# Residue swaps in a minibinder against a Sphingobium nuclease

The target is a nuclease from Sphingobium.

Target sequence: MILAFFISIYQPPTICTAIDGDTLRCSEIGRVRLLGIDAPEMAGHCRKGRVCAPGDPEKSKAQLARLIAPGVVISPVTRDRYGRTVAQVYVGGKNVACEMLRNGLAVYKPAWDNGGRLVADCR

Starting binder: QEEEGGGELSEEERKLMRKLEAQMRKVLENRKSRKDADGNTIYYVLDENGNEYPPMPEQWVAEMEAYLAAA

Predicted structure:
């Protein structure tokens, strides 16, 4: 006997921790970088001559950690040249990178936003 | 009848969106182009040190333009 139910799309949350304001470490996936944003660098990590995101890196990390604490849904977009997953990341249907931008804790990098996918999502 | 007018942006969200869209327009206006090894056109911008950001395939440029035209 086959019971045909309406299949709803359910994505169980993934447990992640914040490494800094734009990078997570997630169970089974490893490192995940938020699409299209750049967060302030932890002490000593902004190379000379580079324009690094302004702000307090500890505040950005702490806010990201708070946002992702319930567990996240990860939607991979691409990999960077270092092999890290670059993704859209959601909590409760809300895009985490958009929240970092709304709070002024990261800056938008259009050249990193694969066809405008982040900005379209923040809308 | 469960549909609300959900997704209405606050004034602060509209301001953010205008800022992000302006930054996207600037990248498109300042983009450079080159041919890859297969002869395809790739778009790119330079960082503050004169290095290329990751290249933007023609499809990404078209998608950004389509987004901005509808915004």

Every structure and binding verdict here comes from a prediction of the interface, not a measurement.

## L16F

Leu16, in the binder's first helix, rests against the target's Leu101 and Arg102. With phenylalanine there, computed binding goes up, and this mutant becomes the current lead. The ring keeps both partners, and binder Leu20 now also reaches target Cys122, so the larger side chain probably fills this hydrophobic patch better.

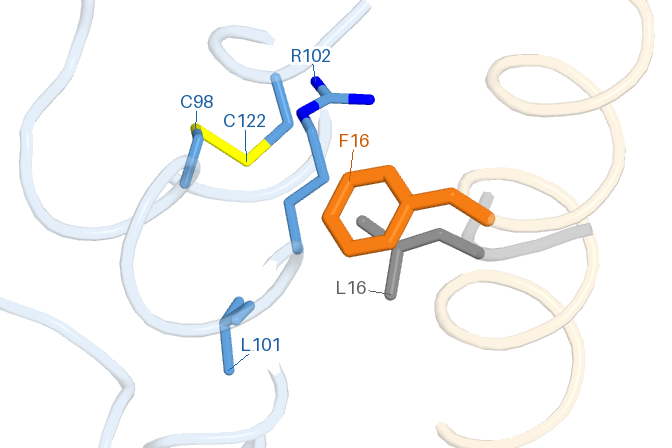
L16F beside Cys98, Leu101, Arg102 and Cys122, with the old side chain gray, the new one orange and target residues blue. The close-ups each come from a single predicted structure, whose polar contacts are dashed; a bond that most other predictions lack is treated as absent in the text.

## V27T

Further along that helix, Val27 touches the target's Pro110. Threonine is predicted to be harmless but no improvement, so valine stays. The contact persists, presumably because the two side chains have nearly the same branched shape.

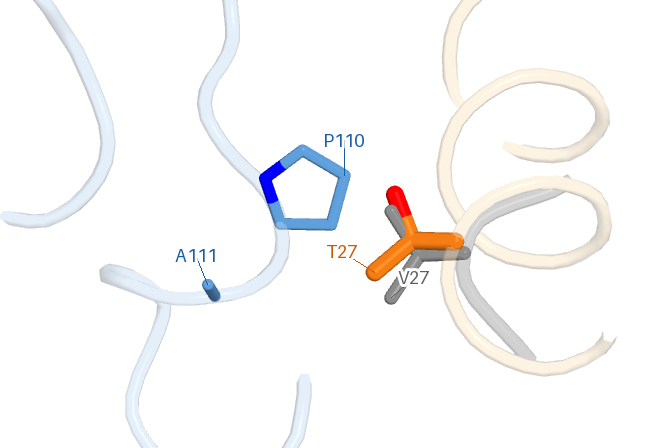
V27T next to target Pro110 and Ala111.

## F16Y

This swap adds a hydroxyl to the binder ring lying against target Leu101 and Arg102. The mutant badly underperforms the current lead in silico and has no reliable docked position. One plausible reason is that the patch cannot accommodate a polar group at the ring's tip.

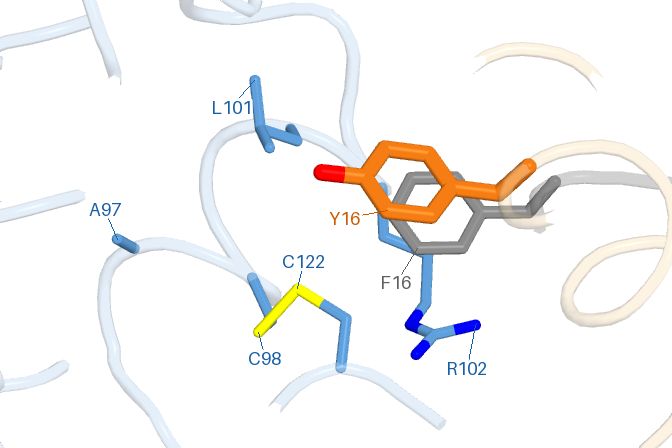
F16Y laid onto the earlier pose, near target Ala97, Cys98, Leu101, Arg102 and Cys122.

## V27L, Y53F, P54I and Y67W

Binder Val27 touches target Pro110, while Tyr53, in the third strand, hydrogen-bonds to target Lys109 and meets Ala111 and Trp112. The binder's loop residue Pro54 also meets Trp112, and its second-helix Tyr67 covers target Val119 and Ala120. Together, the swaps are expected to reduce affinity greatly. No dependable complex emerges, and this mutant alone cannot assign the blame.

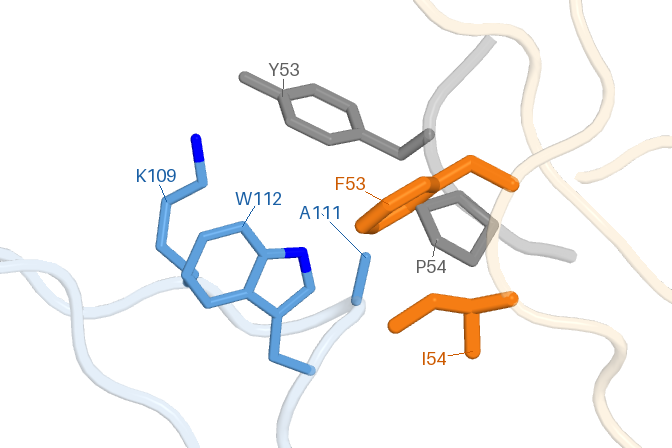
Y53F and P54I with target Lys109, Ala111 and Trp112.

## Y67W

Here only binder Tyr67, over target Val119 and Ala120, changes. Computed binding again goes down sharply, with no trustworthy pose. The indole may be too bulky for this spot on the target helix. This swap could account for the previous result, though that does not clear the other three.

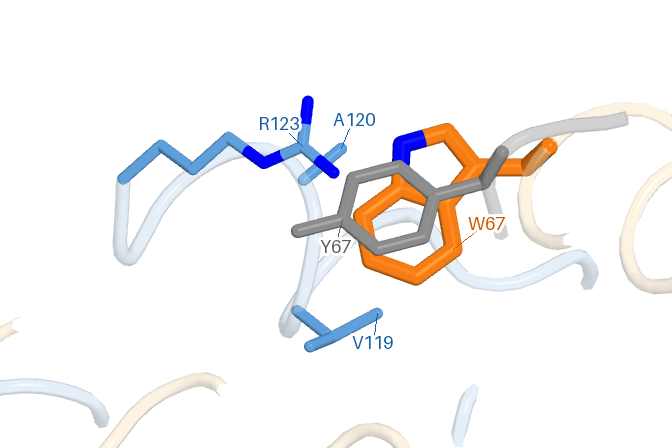
Y67W with target Val119, Ala120 and Arg123.

## E48I

Glu48, in a binder loop, just grazes the target's Val51. Isoleucine is predicted to be harmful. Its contact with Val51 is equally faint, so the swap may simply leave a greasy side chain exposed to water.

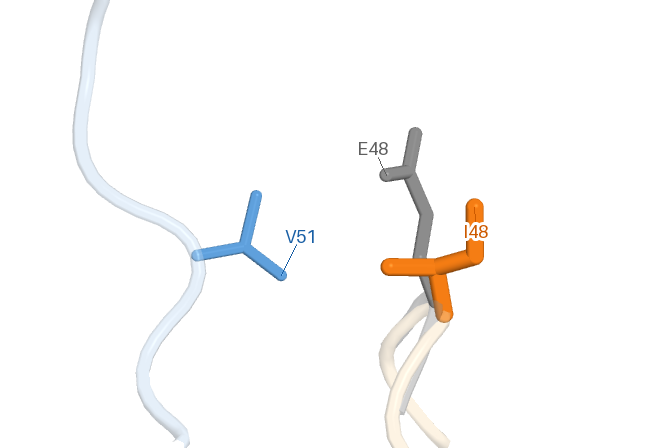
E48I beside target Val51.

## W60E

Trp60, in the binder's second helix, lies against target Asn114 and Gly115 and hydrogen-bonds to the former. The glutamate mutant outperforms the current lead in silico by a wide margin and replaces it.

Glu60 keeps the same contacts, while binder Met56 loses touch with target Ala111, so the contacts do not explain the gain. A smaller, acidic side chain may better suit this polar loop, which runs into the target's Arg117.

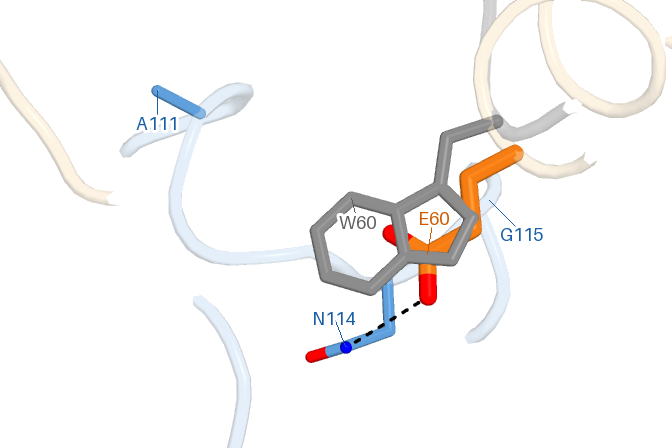
W60E with target Ala111, Asn114 and Gly115.

## N49K

The binder's loop residue Asn49 hydrogen-bonds to the backbone of target Gly49. Lysine leaves computed binding essentially unchanged and is not kept. It lies along target Gly49, Arg50 and Val51 and bonds to the Arg50 backbone, while binder Tyr53 and Met56 add contacts with target Lys109 and Ala111, respectively. More contacts need not mean a better prediction.

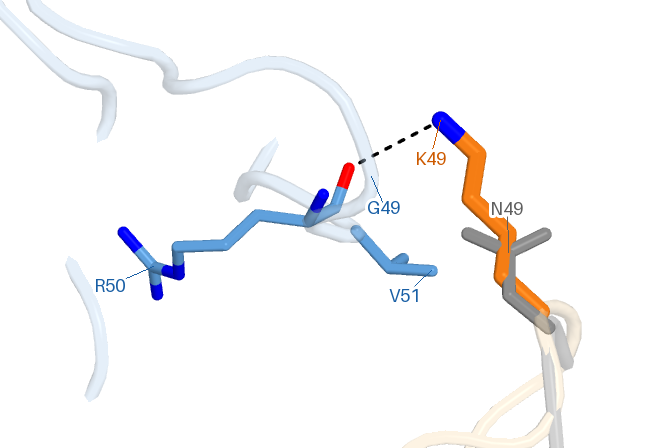
N49K along target Gly49, Arg50 and Val51.

## L20Q, E21S, N49H and P54I

In the binder's first helix, Leu20 nestles among target Leu101, Tyr108, Val119 and Cys122, and Glu21 forms a salt bridge with target Arg123. In its loops, Asn49 bonds to target Gly49 and Pro54 touches target Trp112. The combination is predicted to be very harmful, leaving the binder's placement uncertain. A polar glutamine in the hydrophobic patch and the loss of the salt bridge are reasonable suspects, but neither is isolated.

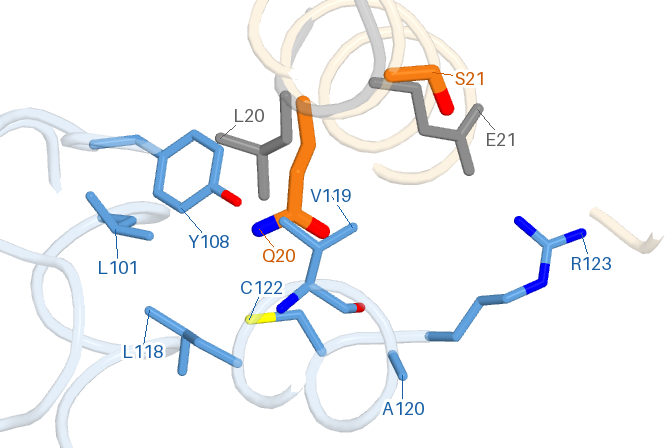
L20Q and E21S laid onto the earlier pose, with target residues including Leu101, Tyr108, Val119 and Arg123.

## K26Y

Lys26 sits in the binder's first helix and has no consistent target partner. With tyrosine, computed binding goes down steeply and no convincing pose remains. The contacts offer no explanation, but a position outside the interface is evidently not always safe to change.

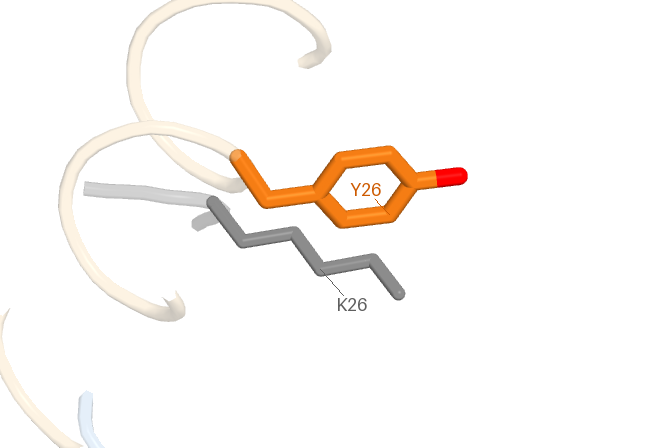
K26Y laid onto the earlier pose, with no target residue close enough to draw.

## F16Q, Q23I, M24V and E60Q

On the binder's first helix, Phe16 meets target Leu101 and Arg102, Gln23 meets target Tyr108, and Met24 meets target Val119. On its second, Glu60 engages target Asn114 and Gly115. This mutant underperforms severely in silico.

The binder is modelled in a different pose, with Gln16 against target Glu28, Ile29 and Gly30, and Ile23 against target Ile9 and Tyr10. Its Val24 brushes target Pro76, and its Gln60 bonds to target Ser75. Losing the phenyl ring may help undo the original site, although any of the swaps could contribute.

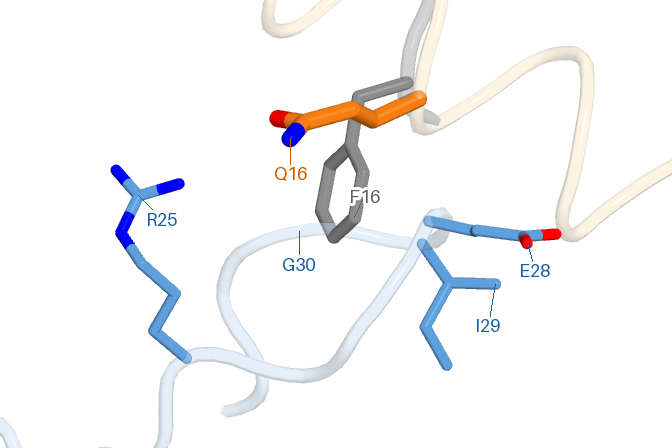
F16Q with the old binder laid onto the new pose, near target Arg25, Glu28, Ile29 and Gly30.

## E63N

Glu63, in the binder's second helix, leans on target Gly115. Asparagine is expected to reduce affinity. That contact survives, and binder Met56 regains target Ala111, so lost charge is the likelier cause. Glu63 pairs with target Arg117 in the starting model, though not in the current lead.

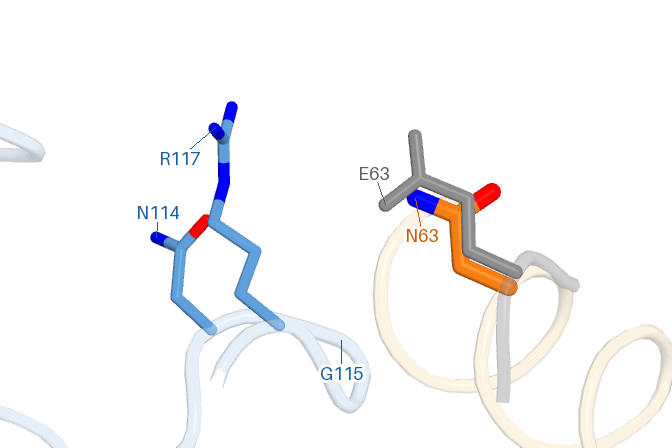
E63N near target Asn114, Gly115 and Arg117.

## M64N

Next door, binder Met64 covers target Gly115 and Gly116. Computed binding goes down a long way with asparagine. Asn64 hydrogen-bonds to both glycine backbones and the first helix gains contacts, but binder Glu60 slips off Gly115. The new bonds probably fail to repay the cost of burying an amide in place of a nonpolar side chain.

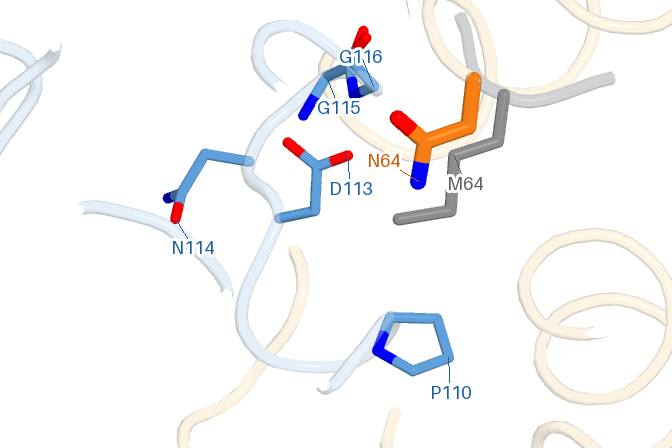
M64N with target Pro110 and Asp113 through Gly116.

## E21D, Q23L, M24I and E60L

Binder Glu21 pairs with target Arg123, and its helix neighbours Gln23 and Met24 touch target Tyr108 and Val119, respectively. Binder Glu60 hydrogen-bonds to target Asn114. These swaps are predicted to be strongly harmful, and the complex cannot be modelled reliably. Aspartate has less reach and leucine's side chain cannot hydrogen-bond, but the individual effects are unknown.

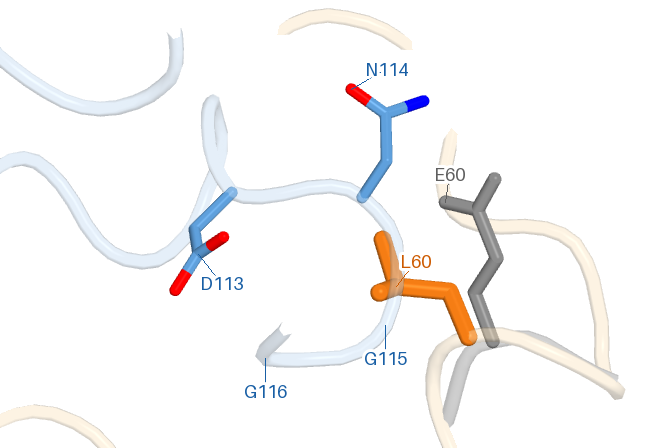
E60L laid onto the earlier pose, beside target Asp113 through Gly116.

## Y53E

In the binder's third strand, Tyr53 hydrogen-bonds to target Lys109 and lies against Ala111 and Trp112. Glutamate is expected to enhance affinity, and it joins L16F and W60E in the current lead. Glu53 gives up the ring's contacts for a salt bridge with Lys109, which likely drives the gain. Binder Asn49 also picks up target Val51, and binder Met56 returns to Ala111.

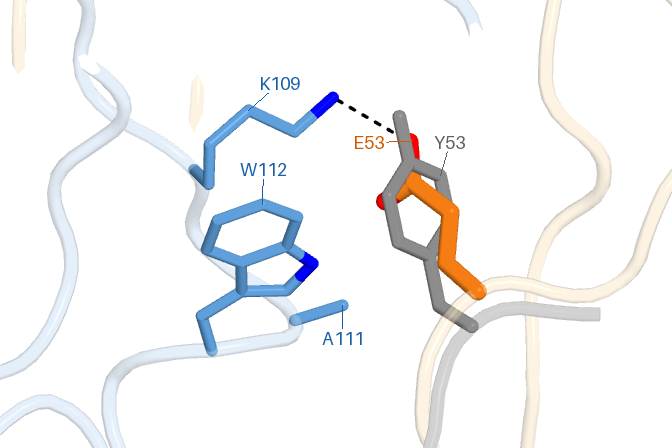
Y53E with target Lys109, Ala111 and Trp112.

## M17A

Met17, in the binder's first helix, spans target Val119, Cys122 and Arg123. The alanine mutant underperforms in silico. Only the Arg123 contact remains, suggesting that methionine's length provides useful hydrophobic coverage.

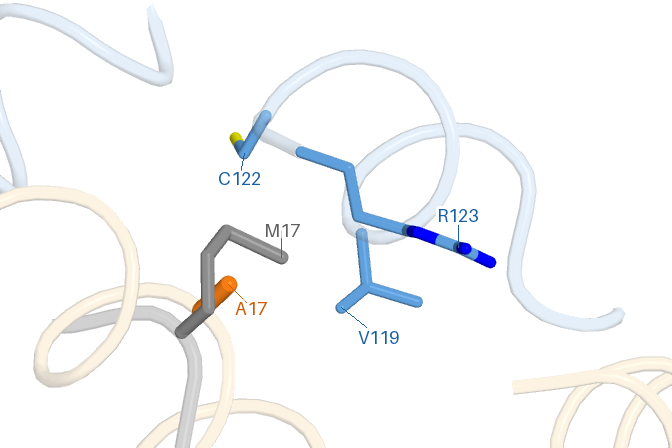
M17A facing target Val119, Cys122 and Arg123.

## L9E, L20M, Q23K and P54G

In the binder's first helix, Leu9 has no regular partner, Leu20 sits among target Leu101, Tyr108, Val119 and Cys122, and Gln23 touches that same tyrosine. Binder Pro54 rests on target Trp112. The set is predicted to be helpful, and all four swaps enter the current lead.

Met20 adds target Leu118, Lys23 adds target Pro110, Gly54 only skims target Ala111 and Trp112, and Glu9 remains without a steady partner. Binder Glu13 gains a salt bridge with target Arg102, while binder Met17 loses Val119. Longer, flexible side chains may fit the patch better, but no single swap can claim the credit.

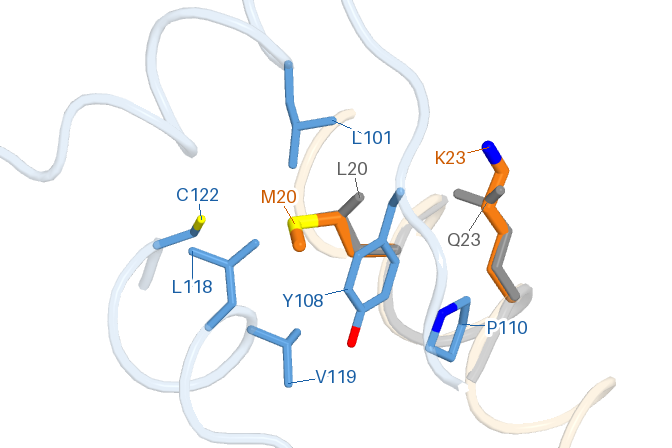
L20M and Q23K with target Leu101, Tyr108, Pro110, Leu118, Val119 and Cys122.

## M56F

Met56, in a binder loop, touches the target's Ala111. Phenylalanine is expected to reduce affinity drastically. No credible pose is found, perhaps because a rigid ring cannot fit where methionine can bend.

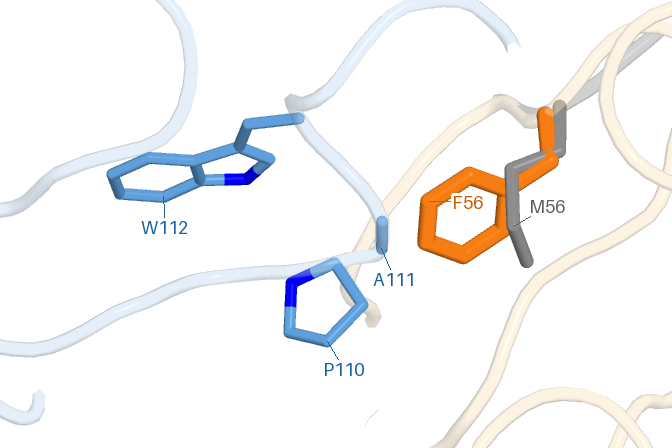
M56F laid onto the earlier pose, near target Pro110, Ala111 and Trp112.

## The final design and what the predictions favor

The best design carries L9E, L16F, L20M, Q23K, Y53E, P54G and W60E. It far outperforms the start in silico, and its interface is predicted with confidence.

Final binder: QEEEGGGEESEEERKFMRKMEAKMRKVLENRKSRKDADGNTIYYVLDENGNEEGPMPEQEVAEMEAYLAAA

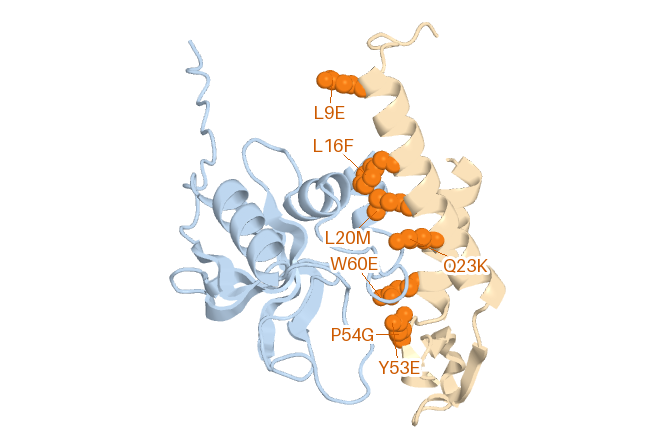
The final complex, with the target pale blue, the binder pale orange and side chains that differ from the start as orange spheres.

The predictions favor a hydrophobic first-helix face against the target's Leu101, Tyr108, Pro110, Leu118, Val119 and Cys122. The binder supplies it with Phe16, Met17, Met20, Met24 and Val27, where threonine is also tolerated. Elsewhere, they favor keeping binder Met56 on target Ala111, Met64 on target Gly115, and Tyr67 on target Val119 and Ala120.

Around that core, the models favor acidic side chains. Binder Glu13, Glu21, Glu53 and Glu63 pair with target Arg102, Arg123, Lys109 and Arg117, respectively, and Glu60 bonds to target Asn114. Single swaps support glutamate at 53, 60 and 63.

On the binder, the predictions argue against tyrosine at 16 or 26, alanine at 17, isoleucine at 48, asparagine at 63 or 64, and added aromatic bulk at 56 or 67.